Mutations in a nanobody designed against a bacterial Rieske domain-containing protein

The target, a bacterial Rieske domain-containing protein, has the sequence MTSDTRLRRIDLLALADLPDGTMQMAFVDGIDQVIVIHTGGTVRAFQGICTHEYFELDKGFLTGGGSPGPDGRPVGTITCALHLSRFDLADGEALDPPAELPLMAYPVIIEDGRVLIEVPEGPLPVNE

The starting nanobody, numbered sequentially rather than by an antibody scheme, is EVQLVESGGGLVQAGGSLRLSCVASGIDISYHQLAWYRQPPGNERDWVATIADSTTYYADSVKGRFTVSRDNAKNTLYLQMNSLEPEDTATYYCWDDYYEIWGQGTLVTVSS

Modelled complex:
């Protein structure tokens, strides 16, 4: 990936409104949904809709498990409430059927108390 | 070239203080979530502290003794370590969450 890809920064929400251990849905361009998750002192962002069927992930649950993080401890998972598929918060990978595709993950930056994602210009990538 | 380089480690007596620096080059870390980890000799790497914008988080073992901070103009992350104890002896690493990269580490040895 050495070709020039133009990136844009999209402001999602205030960090102060996202205490550790919580998650919140944000909207991009008024239509695309991004789930923002604060666990273990780290803020992560993923597509907000389950990859199996249309269902808002903010109606689900933050759960334990998942891949080891930088310190070797599990980073956690998010469970879709519709059919209870879990997704690994390390990279969005689907851990349980019926979901098979990973959640698209978006790199996070935090500026002036705001949570933003940095994504390629154009349509927000989503797995469905 | 993208690098994180830690410095400021050394030998210090218990009760003493050190300030570690982590300087980034080839990237701007100004808005990234940044962290310090440490690896005691013969042990696994443990989380120490995280800074996200101006908000800081600490492992219980260092709360009240260590302070993480950043200077965006210098592209640098800091760890102020006070009231050092022998169990703080470790190689200290900085971590940039956005790029998922480590520095090469700086050794802190706290003697009794």
């Amino acid at each position: 990936m050495t070709s020039d890809t133009r990136l844009r920064r999209i402001d999602l929400l205030a960090l102060a409104d996202l205490p550790d251990g919580t998650m919140q849905m944000a909207f991009v361009d008024g239509i695309d949904q991004v789930i923002v998750i604060h666990t273990g002192g780290t803020v992560r962002a993923f597509q907000g809709i389950c990859t199996h069927e249309y269902f808002e992930l903010d109606k689900g649950f933050l759960t334990g498990g998942g891949s080891p993080g930088p310190d070797g401890r599990p980073v956690g998972t998010i469970t879709c409430a519709l059919h209870l598929s879990r997704f690994d918060l390390a990279d969005g990978e689907a851990l349980d059927p019926p979901a098979e595709l990973p959640l698209m993950a978006y790199p996070v930056i935090i500026e002036d108390g705001r949570v933003l994602i940095e994504v390629p210009e154009g349509p927000l990538p989503v797995n469905e | 070239e993208v690098q994180l380089v830690e410095s400021g480690g050394g030998l210090v007596q218990a009760g003493g203080s050190l300030r570690l620096s982590c300087v980034a080059s080839g990237i701007d870390i100004s808005y990234h979530q940044l962290a310090w980890y440490r690896q005691p000799p013969g042990n696994e790497r443990d989380w120490v502290a995280t800074i996200a914008d101006s908000t800081t988080y600490y492992a219980d073992s260092v709360k009240g003794r260590f302070t993480v901070s950043r200077d965006n103009a210098k592209n640098t992350l800091y760890l102020q370590m006070n009231s050092l104890e022998p169990e703080d002896t470790a190689t200290y690493y900085c971590w940039d969450d956005y790029y998922e990269i480590w520095g090469q580490g700086t050794l802190v040895t706290v003697s009794s």

All structures here are computed, and every effect on binding is a prediction drawn from the modelled interface, not a measurement.

Q33V+D53M likely disfavors complex formation. In the starting design, binder Q33 in CDR1 lies against target T42, V43 and I110 and hydrogen bonds to the V43 backbone. Binder D53 in CDR2 rests on target I110, E111 and D112 and hydrogen bonds to the G113 backbone. Valine and methionine lack the polar groups to replace these bonds, and the variant cannot be placed reliably on the target. The loss of either bond could be responsible, and the starting sequence remains the working design.

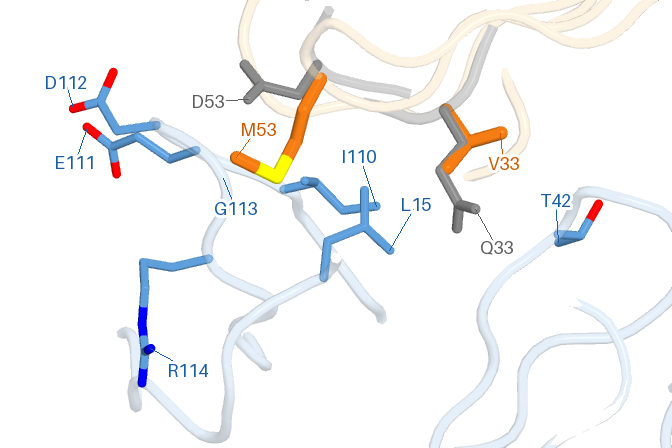
Q33V+D53M laid onto the earlier design's pose near target T42, I110, D112 and G113, with old side chains in gray, new ones in orange and target residues in blue. In every panel, a dashed line is a polar contact in that particular model; the text goes by what most predictions agree on, which may be fewer bonds.

The predicted outcome of Y31N+D53Y is a less stable complex. Binder Y31 in CDR1 contacts target I110 and E111, and its main chain hydrogen bonds to that of I110. Asparagine offers less nonpolar surface there, while tyrosine at binder position 53 puts a bulky ring where a short carboxylate meets the target loop at D112 and G113. The model gives no dependable arrangement for this complex, so the two effects cannot be separated. Neither mutation is kept.

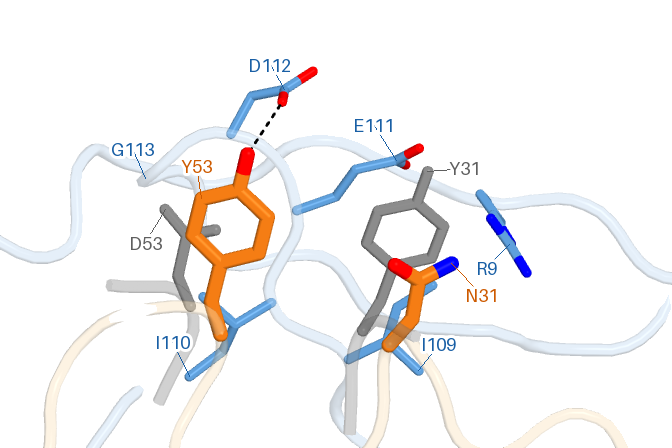
Y31N+D53Y beside target I109, I110, E111, D112 and G113.

Q33R gives a much worse predicted binder. The contacts of the original glutamine with target T42, V43 and I110 give way to an uncertain binding mode. Arginine can donate hydrogen bonds, but it is longer and charged, and it probably fits poorly in a partly nonpolar site where a neutral amide reaches the V43 backbone. The working design retains Q33.

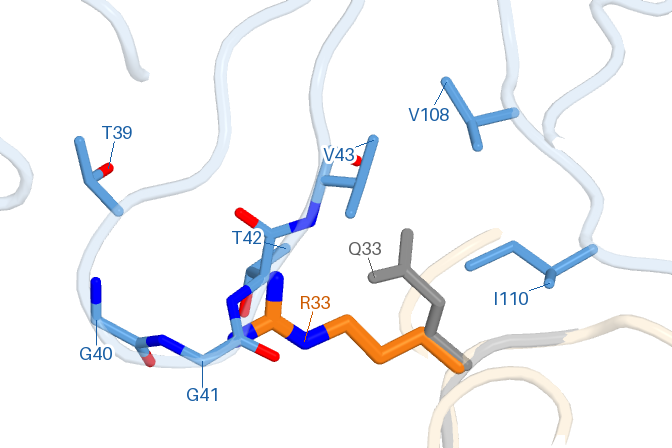
Q33R laid onto the earlier design's pose, with target T42, V43, V108 and I110.

Predicted binding strength for the Y31F variant seems level with the working design. Phenylalanine keeps the main-chain hydrogen bond to target I110 and the contact with E111, although it no longer lies closely against I110. The tyrosine hydroxyl thus appears dispensable, as might be expected where the hydrogen bond comes from the backbone. The mutation is not carried forward.

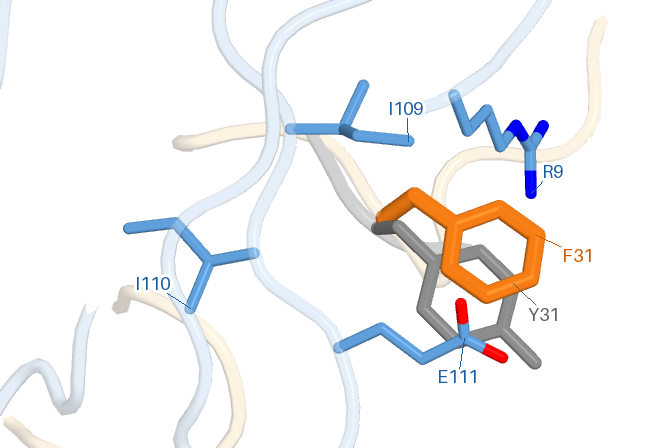
Y31F next to target R9, I109, I110 and E111.

Introducing D28S leaves the modelled grip on the target essentially unchanged. Binder position 28 in CDR1 makes no persistent contact with the target as either aspartate or serine. Removing a negative charge from this spot seems to matter little, and D28 stays.

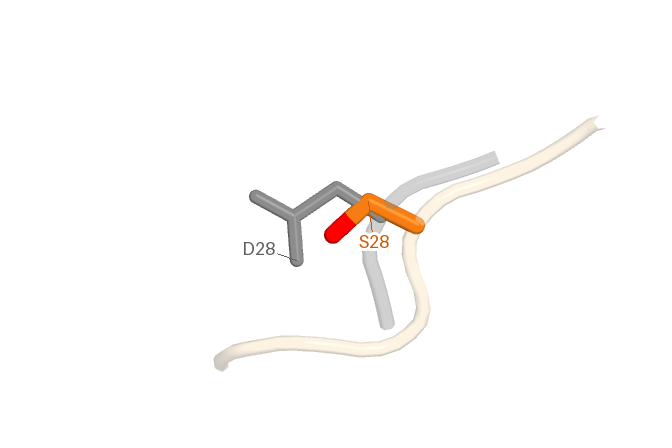
D28S, with no target residue close enough to be drawn.

Y57S likely favors complex formation. Binder Y57 in CDR2 only grazes target H38 and G41, and the smaller serine has no lasting contact at all. No new interaction accounts for the gain. One possibility is that a large ring at the rim of the interface contributes little itself while hindering the fit of its neighbors. Y57S enters the working design.

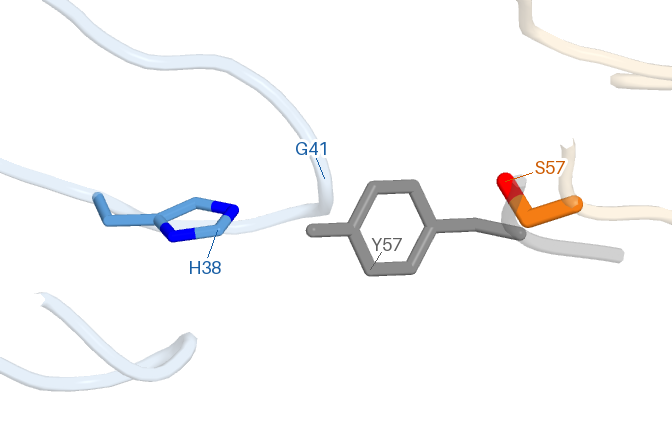
Y57S near target H38 and G41.

E100M is predicted to leave the stability of the complex about where it is. Binder E100 in CDR3 only brushes target A90 in this design, and methionine does the same. Meanwhile, binder D97 gains a salt bridge with target R44. The glutamate appears to have little to lose in this setting, and the variant still has a nearby acid to pair with the arginine. The working design keeps E100.

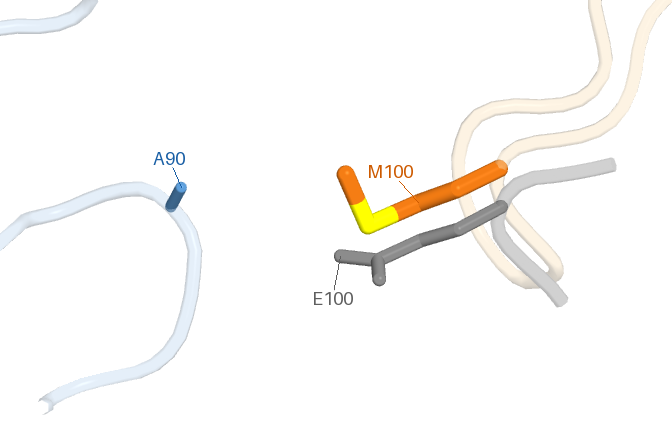
E100M with target A90.

Q33F yields a far weaker binder in the prediction. The glutamine of the working design hydrogen bonds to the backbone of target V43 and sits against V43 and I110, whereas the phenylalanine variant finds no well-defined position on the target. A ring might seem suited to those nonpolar neighbors, but it is wider than glutamine and cannot supply the hydrogen bond. Nonpolar surface alone is apparently not enough here, and the mutation is dropped.

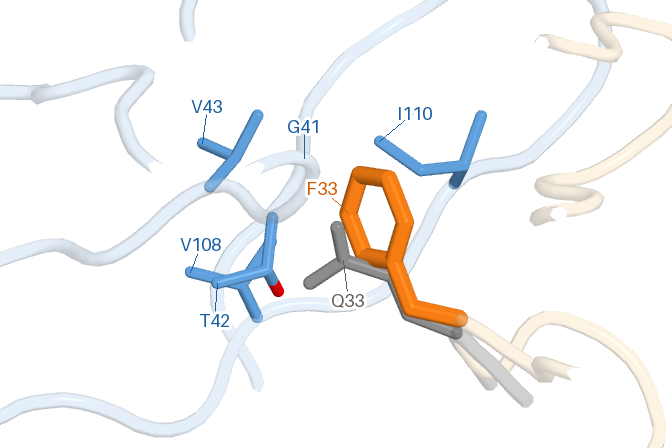
Q33F among target G41, T42, V43, V108 and I110.

Computed binding strength for the D97Q variant appears higher than for the working design. Binder D97 in CDR3 only skims target T42 and V43, while the longer, neutral glutamine settles against T42. Binder Q33 and W95 also gain contact with T42, and binder E100 forms a salt bridge with target R44. Glutamine plausibly improves the fit around T42, and removing the aspartate may leave R44 free to pair with E100. D97Q joins Y57S in the working design.

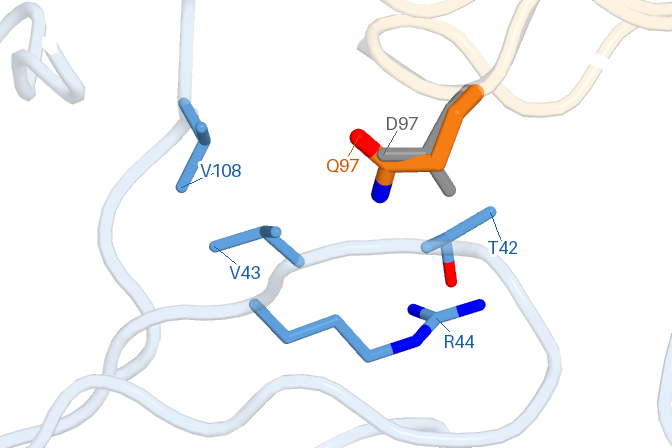
D97Q with target T42, V43, R44 and V108.

Grafting D53L+T55N onto the working design greatly loosens its predicted grip. Binder D53 lies along target I110, E111 and D112 and now hydrogen bonds to the backbones of both D112 and G113. Its charge sits close to that of D112, which leucine would relieve, but leucine also forfeits the hydrogen bonds. Binder T55, also in CDR2, has only marginal contact with target L15. The variant has no trustworthy placement. D53L is the more plausible cause, given the contacts at stake, but it is not tested alone, and both mutations are discarded.

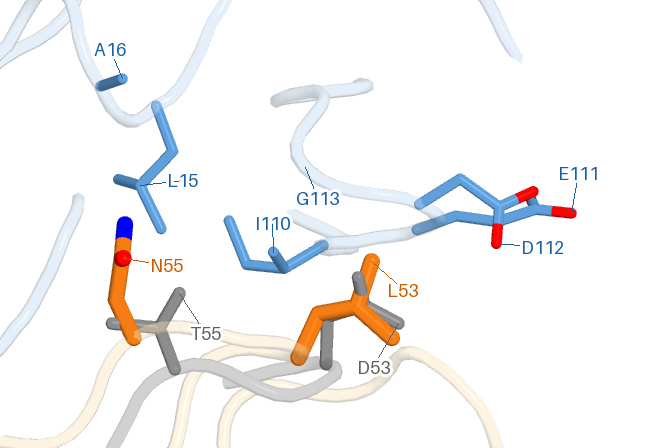
D53L+T55N near target L15, I110, E111, D112 and G113.

Q33Y is expected to disfavor complex formation strongly. Binder Q33 again starts out against target T42, V43 and I110, bonded to the V43 backbone, and its replacement leaves the complex poorly defined. Tyrosine does carry a hydrogen-bonding group, but at the far end of a rigid ring. Together with the arginine and phenylalanine variants, this suggests that the site needs both the size of glutamine and the placement of its amide. Q33 is retained.

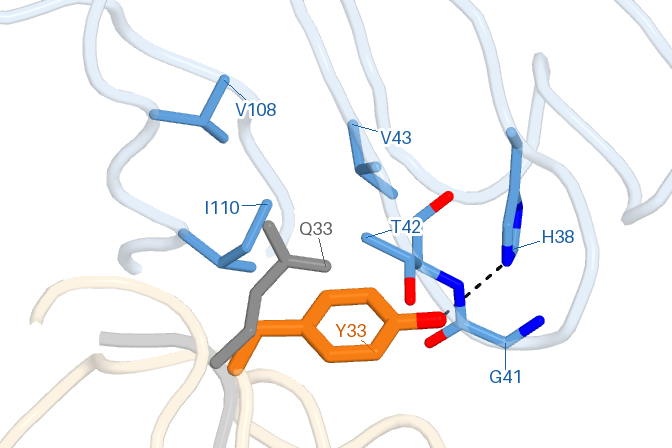
Q33Y among target H38, G41, T42, V43 and I110.

The computed outcome of Y31F+Y98R is a sharply destabilized complex. Binder Y31 here contacts target I109 and E111 and keeps its main-chain bond to I110. Binder Y98 in CDR3 covers target P107, I109 and E118 and hydrogen bonds to E118. Arginine could in principle pair with that glutamate, yet no convincing binding mode emerges. Because Y31F alone is neutral in the starting background, suspicion falls on Y98R, which removes a ring well suited to the proline and isoleucine surfaces. Neither mutation is adopted.

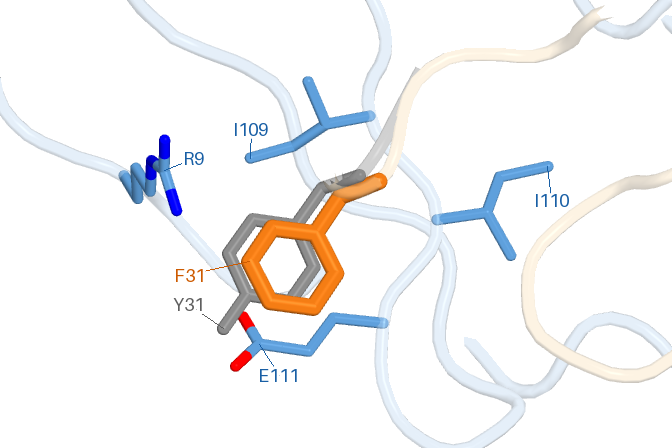
The Y31F mutation beside target R9, I109, I110 and E111.

S30R+Y31V makes a better predicted binder. Valine at binder position 31 preserves the contacts of tyrosine with target I109 and E111 and the main-chain hydrogen bond to I110, so a ring is not required. Binder S30 in CDR1 has no regular contact, and arginine reaches the target only lightly, at I110. Valine favors an extended backbone, which may suit pairing with the target strand, and arginine may complement this acidic part of the target, although no salt bridge appears. The contacts change too little to explain the gain, and neither mutation can be credited alone. Both enter the working design.

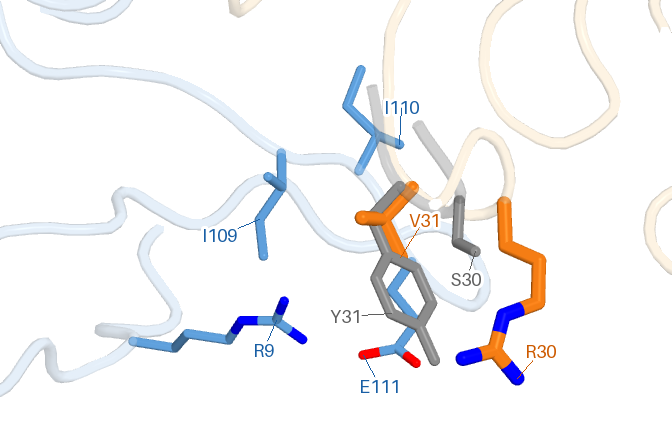
S30R+Y31V along target R9, I109, I110 and E111.

Modelled binding strength for the E100L variant is far lower than for the working design. Binder E100 forms a salt bridge with target R44, whereas leucine makes no sustained contact. The binder framework also shifts: Y37 moves from target P68 and G72 to P70 and D71, and E44 loses target P70. Binder D53 gains contact with target E111. The contrast with the neutral E100M probably reflects the background, since that design still has D97 to pair with R44 and no E100 bridge to lose. E100 stays in place.

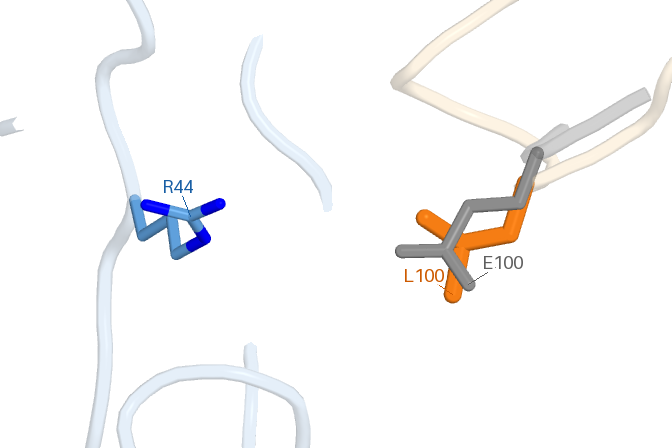
E100L with target R44.

Adding T50V to the working design markedly weakens its predicted hold on the target. Binder T50 in CDR2 lightly touches target G41 and T42, and valine, similar in shape but lacking the hydroxyl, presses against G41. The changes seen with E100L recur: binder Y37 trades target P68 and G72 for P70 and D71, binder E44 leaves P70, and binder D53 gains target E111. The local contacts do not explain so large a loss, although closer contact at G41 might nudge the whole nanobody. T50 is kept.

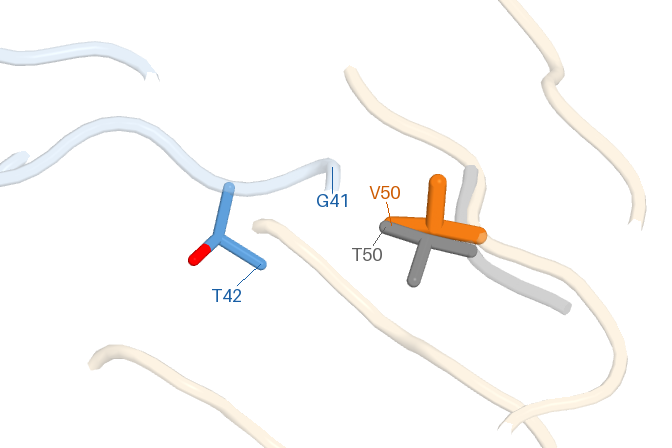
T50V next to target G41 and T42.

E100F likely disfavors complex formation by a wide margin. The salt bridge from binder position 100 to target R44 disappears, and the ring makes only glancing contact with target A90. Binder Y37 again loses target P68 and G72, and binder E44 loses P70, while binder D53 gains target E111. The similar results for leucine and phenylalanine suggest that, with Q97 present, nonpolar bulk cannot substitute for the charge pair. The mutation is not retained.

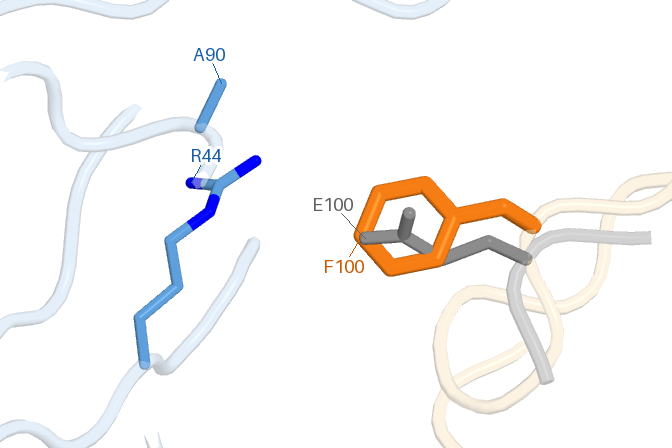
E100F with target R44 and A90.

The best design overall carries S30R+Y31V+Y57S+D97Q. It is predicted to bind far better than the starting nanobody, and its interface is modelled with confidence. Its sequence is EVQLVESGGGLVQAGGSLRLSCVASGIDIRVHQLAWYRQPPGNERDWVATIADSTTSYADSVKGRFTVSRDNAKNTLYLQMNSLEPEDTATYYCWDQYYEIWGQGTLVTVSS

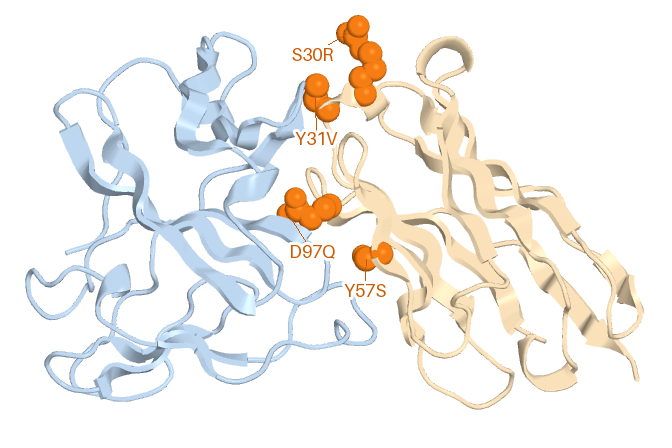
The whole final complex, with the target in pale blue, the binder in pale orange and the side chains that differ from the start as orange spheres.

The predictions favor a binder that reaches the target's backbone with well-placed polar groups. Binder position 33 prefers glutamine, bonded to target V43 and nestled against T42 and I110; arginine and aromatic rings are to be avoided there. Position 53 appears to suit aspartate, bonded to the target backbone at D112 and G113 despite the nearby like charge, although its replacements are tested only alongside other mutations. Position 31 pairs with target I110 through its main chain and accepts a ring or valine, with valine plus R30 the preferred combination.

In CDR3, the predictions favor tyrosine at 98 over target P107, I109 and E118, glutamine at 97 against T42 and R44, and glutamate at 100 to pair with R44. Leucine or phenylalanine at 100 is disfavored once Q97 is in place, as, probably, is arginine at 98. Binder W95 and the framework residues Y37, E44, R45, W47 and W102, none of them mutated here, meet the target loop from P68 to G72. At the rim, the predictions prefer serine to tyrosine at binder position 57 and threonine to valine at 50, so even lightly contacting positions need care.